Sequence variants of an antibody Fv against a DUF1353 domain-containing protein

The target, a DUF1353 domain-containing protein, has the sequence: MRKFSDPIVAEFSNDGKKLRLVEGFEYYLKQDHAKKLIVPSGFVSDGFTNMGFNFVIPRYGSGLKCAILHDYMCDVLNGVVPRPQDFLIHTRKECDDLFLESMLEVKAFSVFKAVLIYYAVRLFAKVKGLK

The starting Fv has the sequence: VH: QVQLVQSGAEVKKPGASVKVSCKASGYTFLDSLIHWVRQAPGQGLEWMGRIYPANGYTKYAPRLQDRVTMTRDTSTSTVYMELSSLRSEDTAVYYCARLAIFPIGYWGQGTTVTVSS VL: DVVMTQSPLSLPVTLGQPASISCKSSQSLLDSYGNWALNWFQQRPGQSPRRLIYEASNRISGVPDRFSGSGSGTDFTLKISRVEAEDVGVYYCMQTLDRTGTFGQGTRLEIK

Modelled complex:
């Protein structure tokens, strides 16, 4: 069963450093779709700075939704974007754990590569003092 | 430097179909949605739909949904709009447009489609 | 479907005088990220349209500062502080909520 609700629809800035989500998408935490995360339309990602490195995630591949979801969750926790009512994620570690889960679910990368990306993101979070 | 170049004018009879092309250059084709907008003689602009070139995902105006199809060819950086079951009220100039999230919009030159018996 | 209503539909203006165009939507244009999904376009005679304003109030680079947009909710306004001869044409508001598009009917600006 697919964990993401829809194909990604996004537009990139002229310099390629930002994207804006044209249509929102959902990530389902459970099979019955009762618990979900909603990334809203209009969300602007600024080159995945929450992950500590650019261009690791293919710009047009299945991993892009995973990266956008992670960037959104981190921005909610950091107060950069409005916190939705009853938001299910409370810590940076939860964001990073879900990032790994989503990459594995959509098979965006090999398991080895997905785990390497996860630990690089965890290291970045520790260096920046993020919980 | 960004250009959207459309195919030439078409004359069609009622009941036929028309397929208009829009070739993009000067930017990364997969980065932006392409919209189709038409304008009947002496009338305002009517949004027809849009396509996301990276994956071909489309959304159409409800009034036209049953008759319009938008496709793309990523190897030629070209989008297509096909309107079937043509009627006289489909006579219009048809535009493709890039309406990017940063504000410089680029419009094609327009393609006149005339539907007459 | 979102309905966009412009007024006036015809706007004769004396050169150098201000002009104001109203656009009303049948529902709020606040998108789920908190931005106003409202654009203003200009179409000069014989030309393709061009965007002047995005997100209700943000001017496109290269658009003269005599053009300004304002509004929120369902009510939006385009203003031209001093109309010049080159401003003749038809002005459209367009909603882009959820990336569906709807244009207003257009406002024809003419010089008296």
């Amino acid at each position: 069963m697919r964990k993401f609700s829809d194909p990604i629809v996004a537009e990139f800035s002229n310099d390629g450093k930002k994207l804006r989500l044209v249509e929102g998408f959902e990530y389902y935490l459970k099979q019955d779709h009762a618990k979900k995360l909603i990334v809203p339309s209009g969300f602007v990602s600024d080159g995945f700075t929450n992950m500590g490195f650019n261009f690791v995630i293919p710009r047009y591949g299945s991993g892009l939704k995973c990266a956008i979801l992670h960037d959104y969750m981190c921005d909610v926790l950091n107060g950069v974007v409005p916190r939705p009512q009853d938001f299910l994620i409370h810590t940076r570690k939860e964001c990073d754990d879900l990032f790994l889960e989503s990459m594995l679910e959509v098979k965006a990368f090999s398991v080895f590569k997905a785990v390497l990306i996860y630990y690089a993101v965890r290291l970045f979070a520790k260096v920046k003092g993020l919980k | 430097q960004v250009q959207l170049v459309q195919s030439g004018a078409e004359v069609k009879k009622p009941g036929a179909s028309v397929k208009v092309s829009c070739k993009a250059s000067g930017y990364t084709f997969l980065d932006s949605l392409i919209h189709w907008v038409r304008q009947a003689p002496g009338q305002g602009l009517e949004w027809m739909g849009r396509i996301y070139p990276a994956n071909g995902y489309t959304k159409y105006a409800p009034r036209l949904q049953d008759r319009v199809t938008m496709t793309r060819d990523t190897s030629t950086s070209t989008v297509y709009m096909e309107l079937s079951s043509l009627r006289s009220e489909d006579t219009a100039v048809y535009y493709c447009a890039r309406l990017a999230i940063f504000p410089i919009g680029y419009w094609g030159q327009g393609t006149t489609v005339t539907v007459s018996s | 479907d979102v309905v966009m209503t412009q007024s006036p539909l015809s706007l004769p203006v004396t050169l150098g005088q201000p002009a104001s165009i109203s656009c009303k939507s049948s529902q709020s244009l606040l998108d789920s990220y908190g931005n106003w999904a409202l654009n203003w376009f200009q179409q000069r005679p014989g030309q393709s349209p061009r965007r002047l304003i995005y997100e209700a109030s943000n001017r496109i680079s290269g658009v003269p500062d005599r053009f300004s947009g304002s509004g929120s909710g369902t009510d939006f306004t385009l203003k031209i502080s001093r109309v010049e001869a080159e401003d003749v044409g038809v002005y459209y508001c367009m909603q882009t909520l959820d990336r569906t598009g709807t244009f207003g009917q257009g406002t024809r600006l003419e010089i008296k």

Heavy- and light-chain residues carry the prefixes H: and L:, target residues carry none, and numbering is sequential along each chain. All structures are computed, and the effect of each mutation is inferred from a model's assessment of the interface, not measured.

The site combines strands and loops. In the starting design, the heavy chain lies along P7 to N14, where H:D31, H:L33, H:Y52 and H:N55 form hydrogen bonds involving backbone atoms. H:L30 and H:A54 rest against Y60, while L:Y33 covers G42, F43 and V81. Salt bridges join H:D31 to R59, H:R50 and H:K59 to E23, and L:E55 to R20.

The first candidate, L:S32V/L:D98Q, scores above the starting design and becomes the current lead. In CDR-L1, valine trades the serine's hydrogen bonds to S41 for packing against P40, a suitable partner for a small nonpolar side chain. In CDR-L3, glutamine gives up the aspartate's marginal contact with S41. Either mutation could supply the gain.

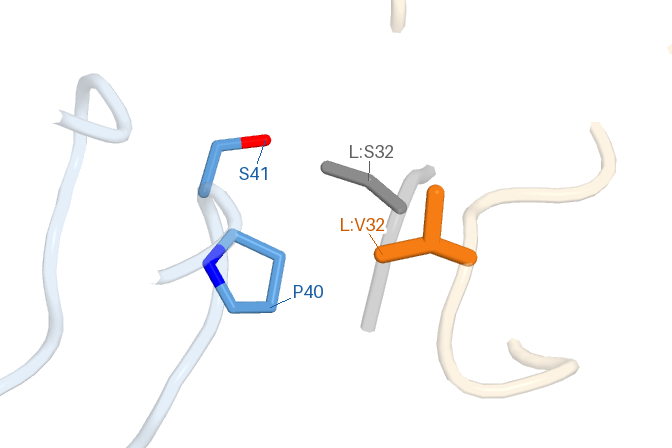
L:S32V beside P40 and S41, with the old side chain gray, the new one orange and target residues blue. Only one of the repeated predictions is pictured each time, with dashes for its possible hydrogen bonds; the text follows the consensus of the predictions, so the two can differ.

H:Y52E/H:I101Y is predicted to be strongly deleterious. In the current lead, H:Y52 of CDR-H2 lies on V9 and A10, and H:I101 of CDR-H3 lies against R20. The candidate cannot be placed reliably, so its contacts are unknown. A charge beside nonpolar residues and a bulky ring beside R20 are both plausible costs.

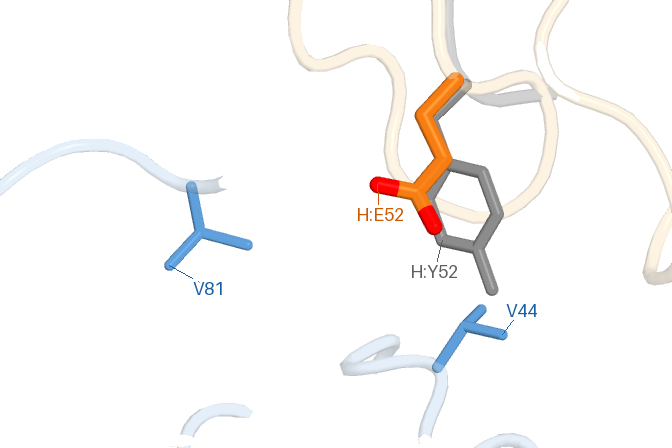
H:Y52E with V44 and V81, the old binder superimposed on the new pose.

H:N55F/H:R98E scores below the current lead. Phenylalanine cannot reproduce the asparagine side chain's hydrogen bond from CDR-H2 to the I8 backbone, and it meets P82 instead as the Fv adopts a different pose. In CDR-H3, the charge reversal removes a faint contact with N14. Losing the backbone anchor may contribute to the shift.

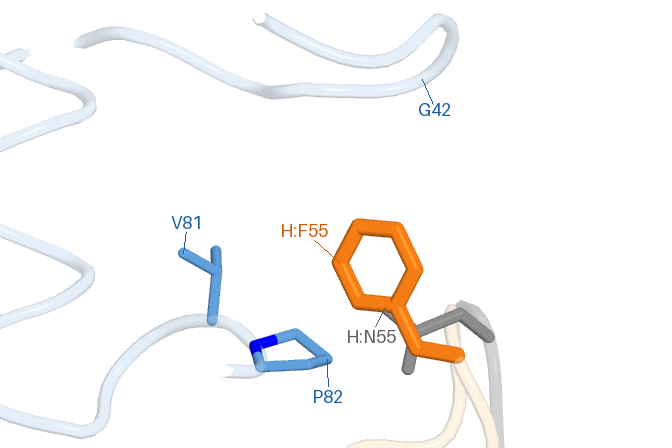
H:N55F with G42, V81 and P82, the old binder superimposed on the new pose.

With H:K59Q/H:F102D, the Fv is expected to be a much weaker binder. The pair removes a positive charge near E23 and replaces the CDR-H3 ring lying across S13, K18 and R20 with a short carboxylate. No dependable pose emerges to show which loss matters.

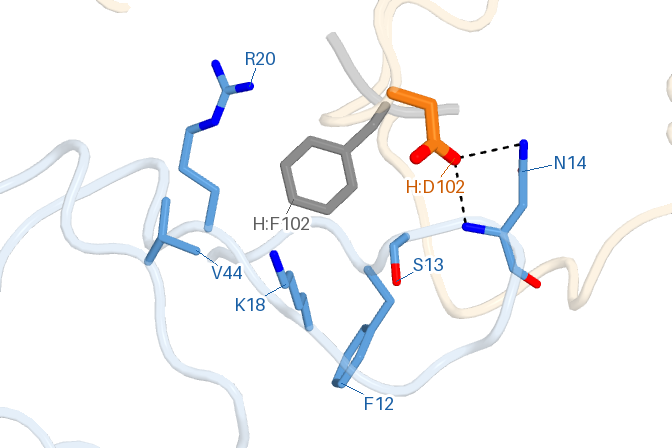
H:F102D among F12, S13, N14, K18 and R20.

H:F102E alone is predicted to be neutral and is not retained. Glutamate leaves K18 and R20 but stays against S13 and forms a hydrogen bond to the N14 backbone, while H:I101 gains contacts with S13 and L19. The ring thus appears replaceable, and negative charge here cannot by itself explain the preceding result.

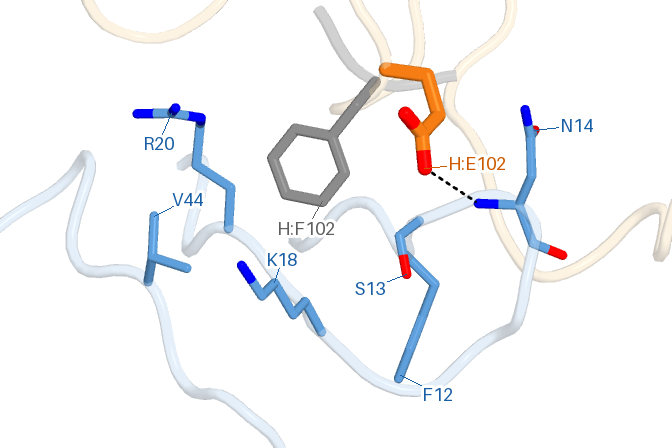
H:F102E among F12, S13, N14, K18 and R20.

H:Y52W/L:R99L scores about level with the current lead, which stays in place. Tryptophan keeps the packing against V9 and A10, adding I8 and a hydrogen bond to the A10 backbone. In CDR-L3, leucine contacts V22 where arginine contacted E23. The added contacts bring no net advantage.

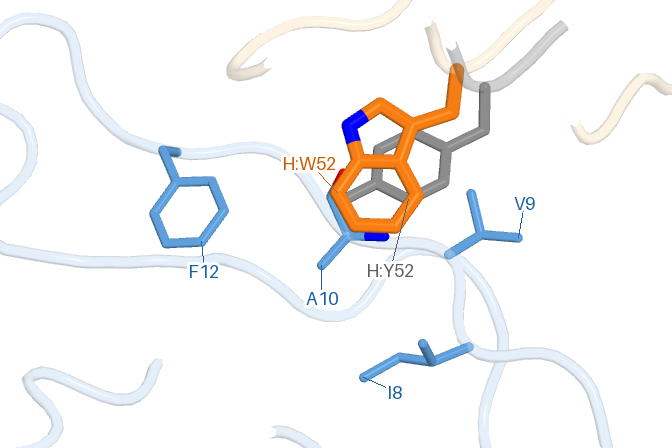
H:Y52W beside I8, V9, A10 and F12.

H:L30W/H:R98N falls far below the current lead. It enlarges the CDR-H1 leucine that rests on Y60 and removes the arginine bordering N14. The modelled pose is too uncertain to interpret, although crowding at Y60 or altered support for CDR-H3 could be responsible.

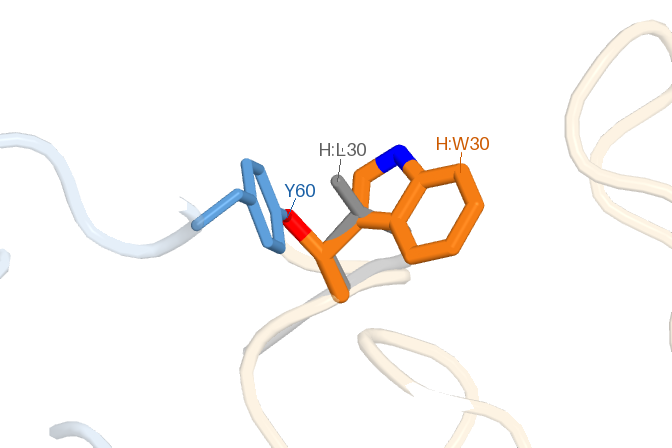
H:L30W beside Y60.

H:Y52A/H:P103D is predicted to be beneficial, and both mutations are carried forward. Alanine only grazes V9, giving up the ring's packing there and on A10, and aspartate in CDR-H3 touches N14 less than proline did. Elsewhere, H:Y57 reaches E23 and H:R98 forms a hydrogen bond to N14, while H:F102 loses S13 and R20. The contacts of the mutated residues do not explain the gain, which may reflect resettling of the loops.

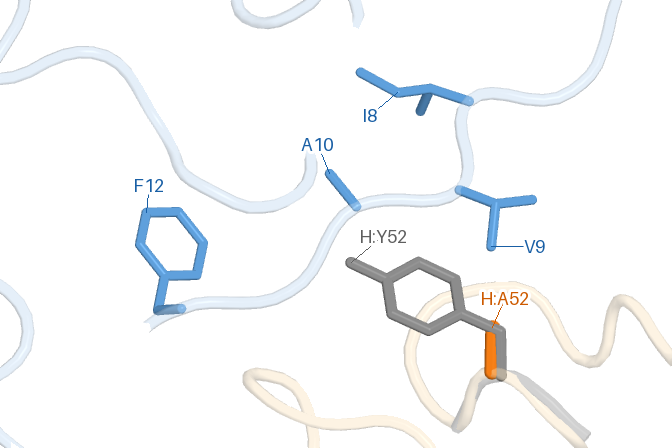
H:Y52A beside I8, V9, A10 and F12.

For H:L30W/L:Y33I, the prediction is a much weaker binder. Tryptophan still contacts Y60. Isoleucine retains P40, G42, F43 and V81, but loses the tyrosine's contact with Y72 and its hydrogen bond to the P40 backbone. H:L30W has now appeared in two poor candidates, which casts suspicion on it without isolating its effect.

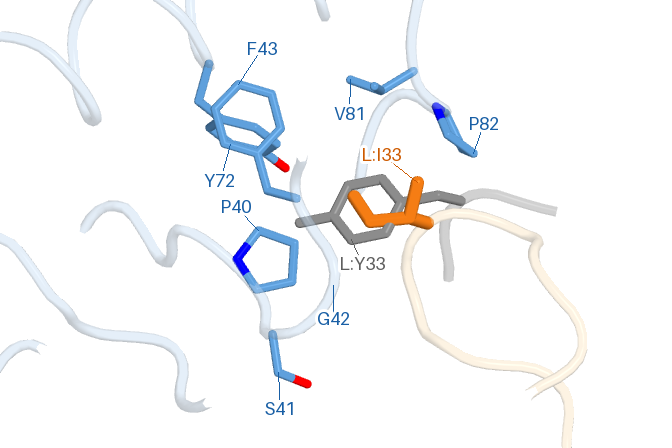
L:Y33I among P40, G42, F43, Y72 and V81.

H:A100T/L:I60D scores above the current lead and replaces it. In CDR-H3, alanine lightly touched E11 and F12, and threonine brushes only E11. Neither residue at L:60, in CDR-L2, makes steady contact with the target. The benefit may be indirect, since H:F102 gains packing against E11, F12 and S13.

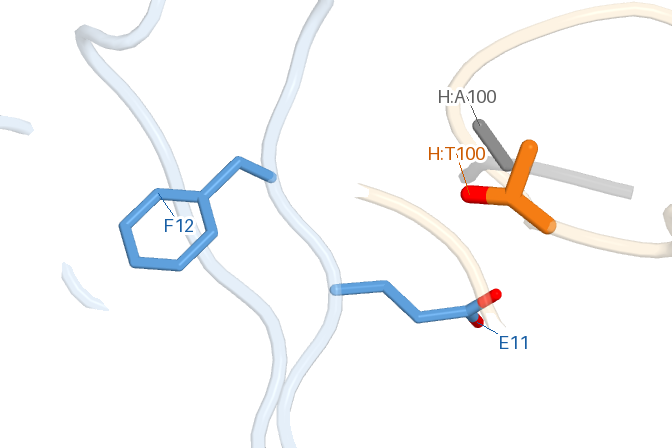
H:A100T beside E11 and F12.

The single mutation L:R99G is predicted to be beneficial and joins the current lead. Arginine lay against E23, whereas glycine makes only glancing contact with V22. The gain belongs to this mutation, though the contacts do not account for it. Glycine may relieve crowding or allow CDR-L3 a more favorable backbone conformation.

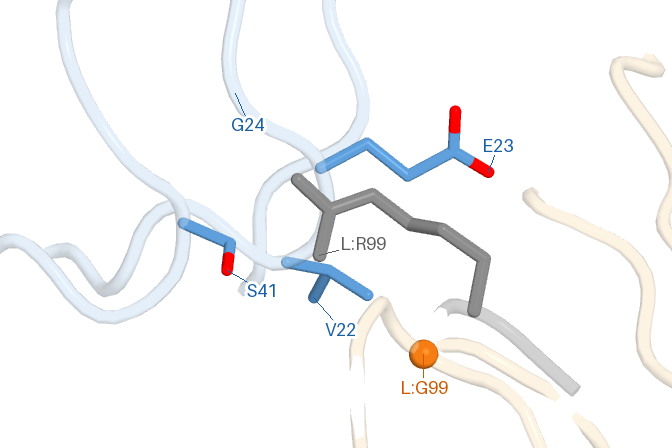
L:R99G near V22, E23, G24 and S41.

H:A52K/H:F102Y is predicted to be strongly deleterious. Lysine packs more fully against V9 and forms a hydrogen bond to the A10 backbone, and tyrosine keeps all the phenylalanine's partners, although L:Y33 loses its hydrogen bond to P40. These contacts poorly explain so large a drop. Partly burying a charge or a hydroxyl may cost more than the new interactions return.

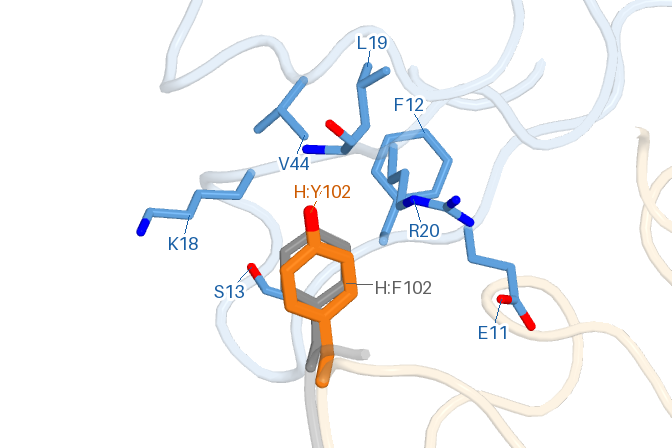
H:F102Y among E11, F12, S13, K18, L19 and R20.

L:Y33F/L:G101L is expected to bind about as well as the current lead and is not adopted. Phenylalanine loses the hydrogen bond to P40 but preserves the ring's packing, including Y72, while L:101 in CDR-L3 still has no stable target contact. Set beside L:Y33I, this suggests that the ring matters more than its hydroxyl.

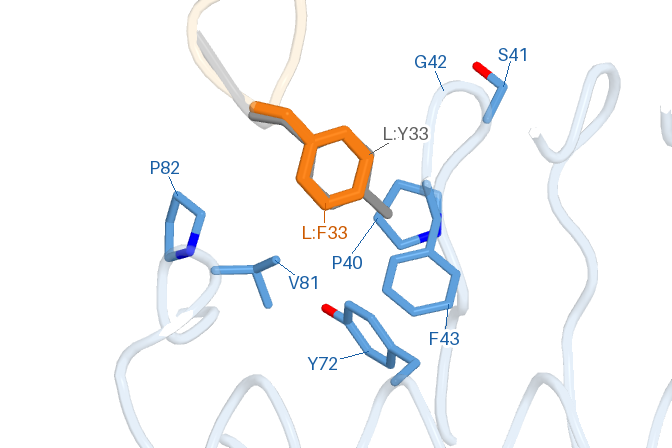
L:Y33F among P40, G42, F43, Y72 and V81.

H:L33I is predicted to be neutral, and leucine is kept. Isoleucine preserves this CDR-H1 position's backbone hydrogen bond to E11 and its packing against E11 and V22. Contact with V9 disappears, as does the salt bridge from L:E55 to R20, with no evident penalty.

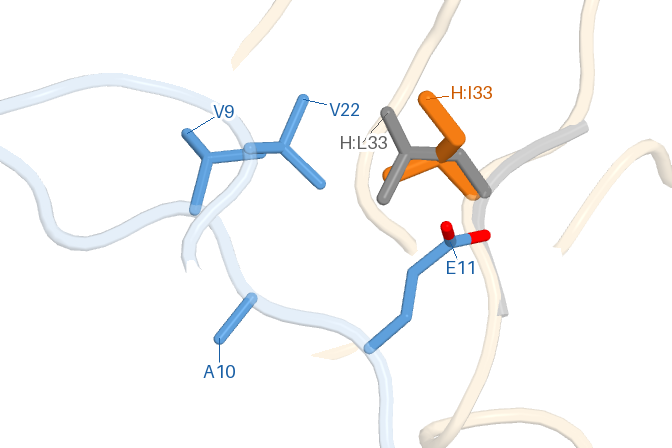
H:L33I beside V9, A10, E11 and V22.

The best design overall carries H:Y52A/H:A100T/H:P103D and L:S32V/L:I60D/L:D98Q/L:R99G. It scores far above the starting Fv, and its interface is predicted with confidence. Its sequence is: VH: QVQLVQSGAEVKKPGASVKVSCKASGYTFLDSLIHWVRQAPGQGLEWMGRIAPANGYTKYAPRLQDRVTMTRDTSTSTVYMELSSLRSEDTAVYYCARLTIFDIGYWGQGTTVTVSS VL: DVVMTQSPLSLPVTLGQPASISCKSSQSLLDVYGNWALNWFQQRPGQSPRRLIYEASNRDSGVPDRFSGSGSGTDFTLKISRVEAEDVGVYYCMQTLQGTGTFGQGTRLEIK

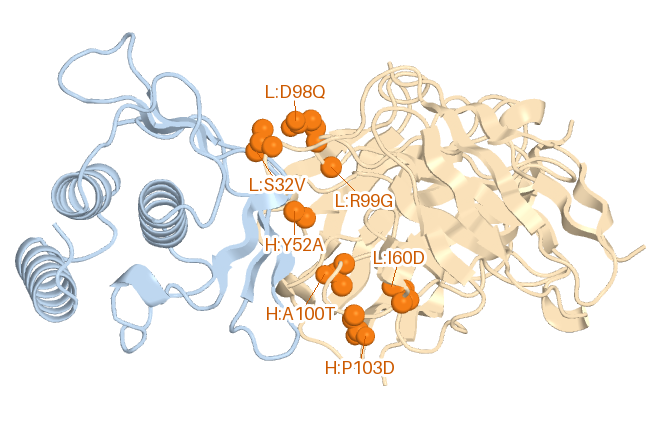
The final complex, with the target pale blue, the binder pale orange and side chains that differ from the start as orange spheres.

Against this target, the predictions favor a binder that follows the I8 to N14 stretch with hydrogen bonds from H:D31, H:L33, H:N55, H:R98 and H:D103. Complementary charges surround these bonds, with H:D31 facing R59, H:R50 and H:K59 facing E23, and L:E55 facing R20. Packing comes from leucine at H:30 against Y60, aliphatic residues at H:33 and H:101, tyrosine at H:57 over P7 and V9, valine at L:32 against P40, and an aromatic ring at L:33 reaching F43, Y72 and V81. Phenylalanine at H:102 spans E11 to S13 and K18 to R20, although glutamate is tolerated in an earlier lead.

The predictions also favor glycine at L:99 and accept alanine at H:52, so more contact is not always better. They disfavor candidates with tryptophan at H:30, a charge at H:52, tyrosine at H:101 or H:102, isoleucine at L:33, replacement of H:N55 or H:R98, or H:K59Q/H:F102D. Each of these cautions rests on paired mutations, so the share of any one residue remains uncertain.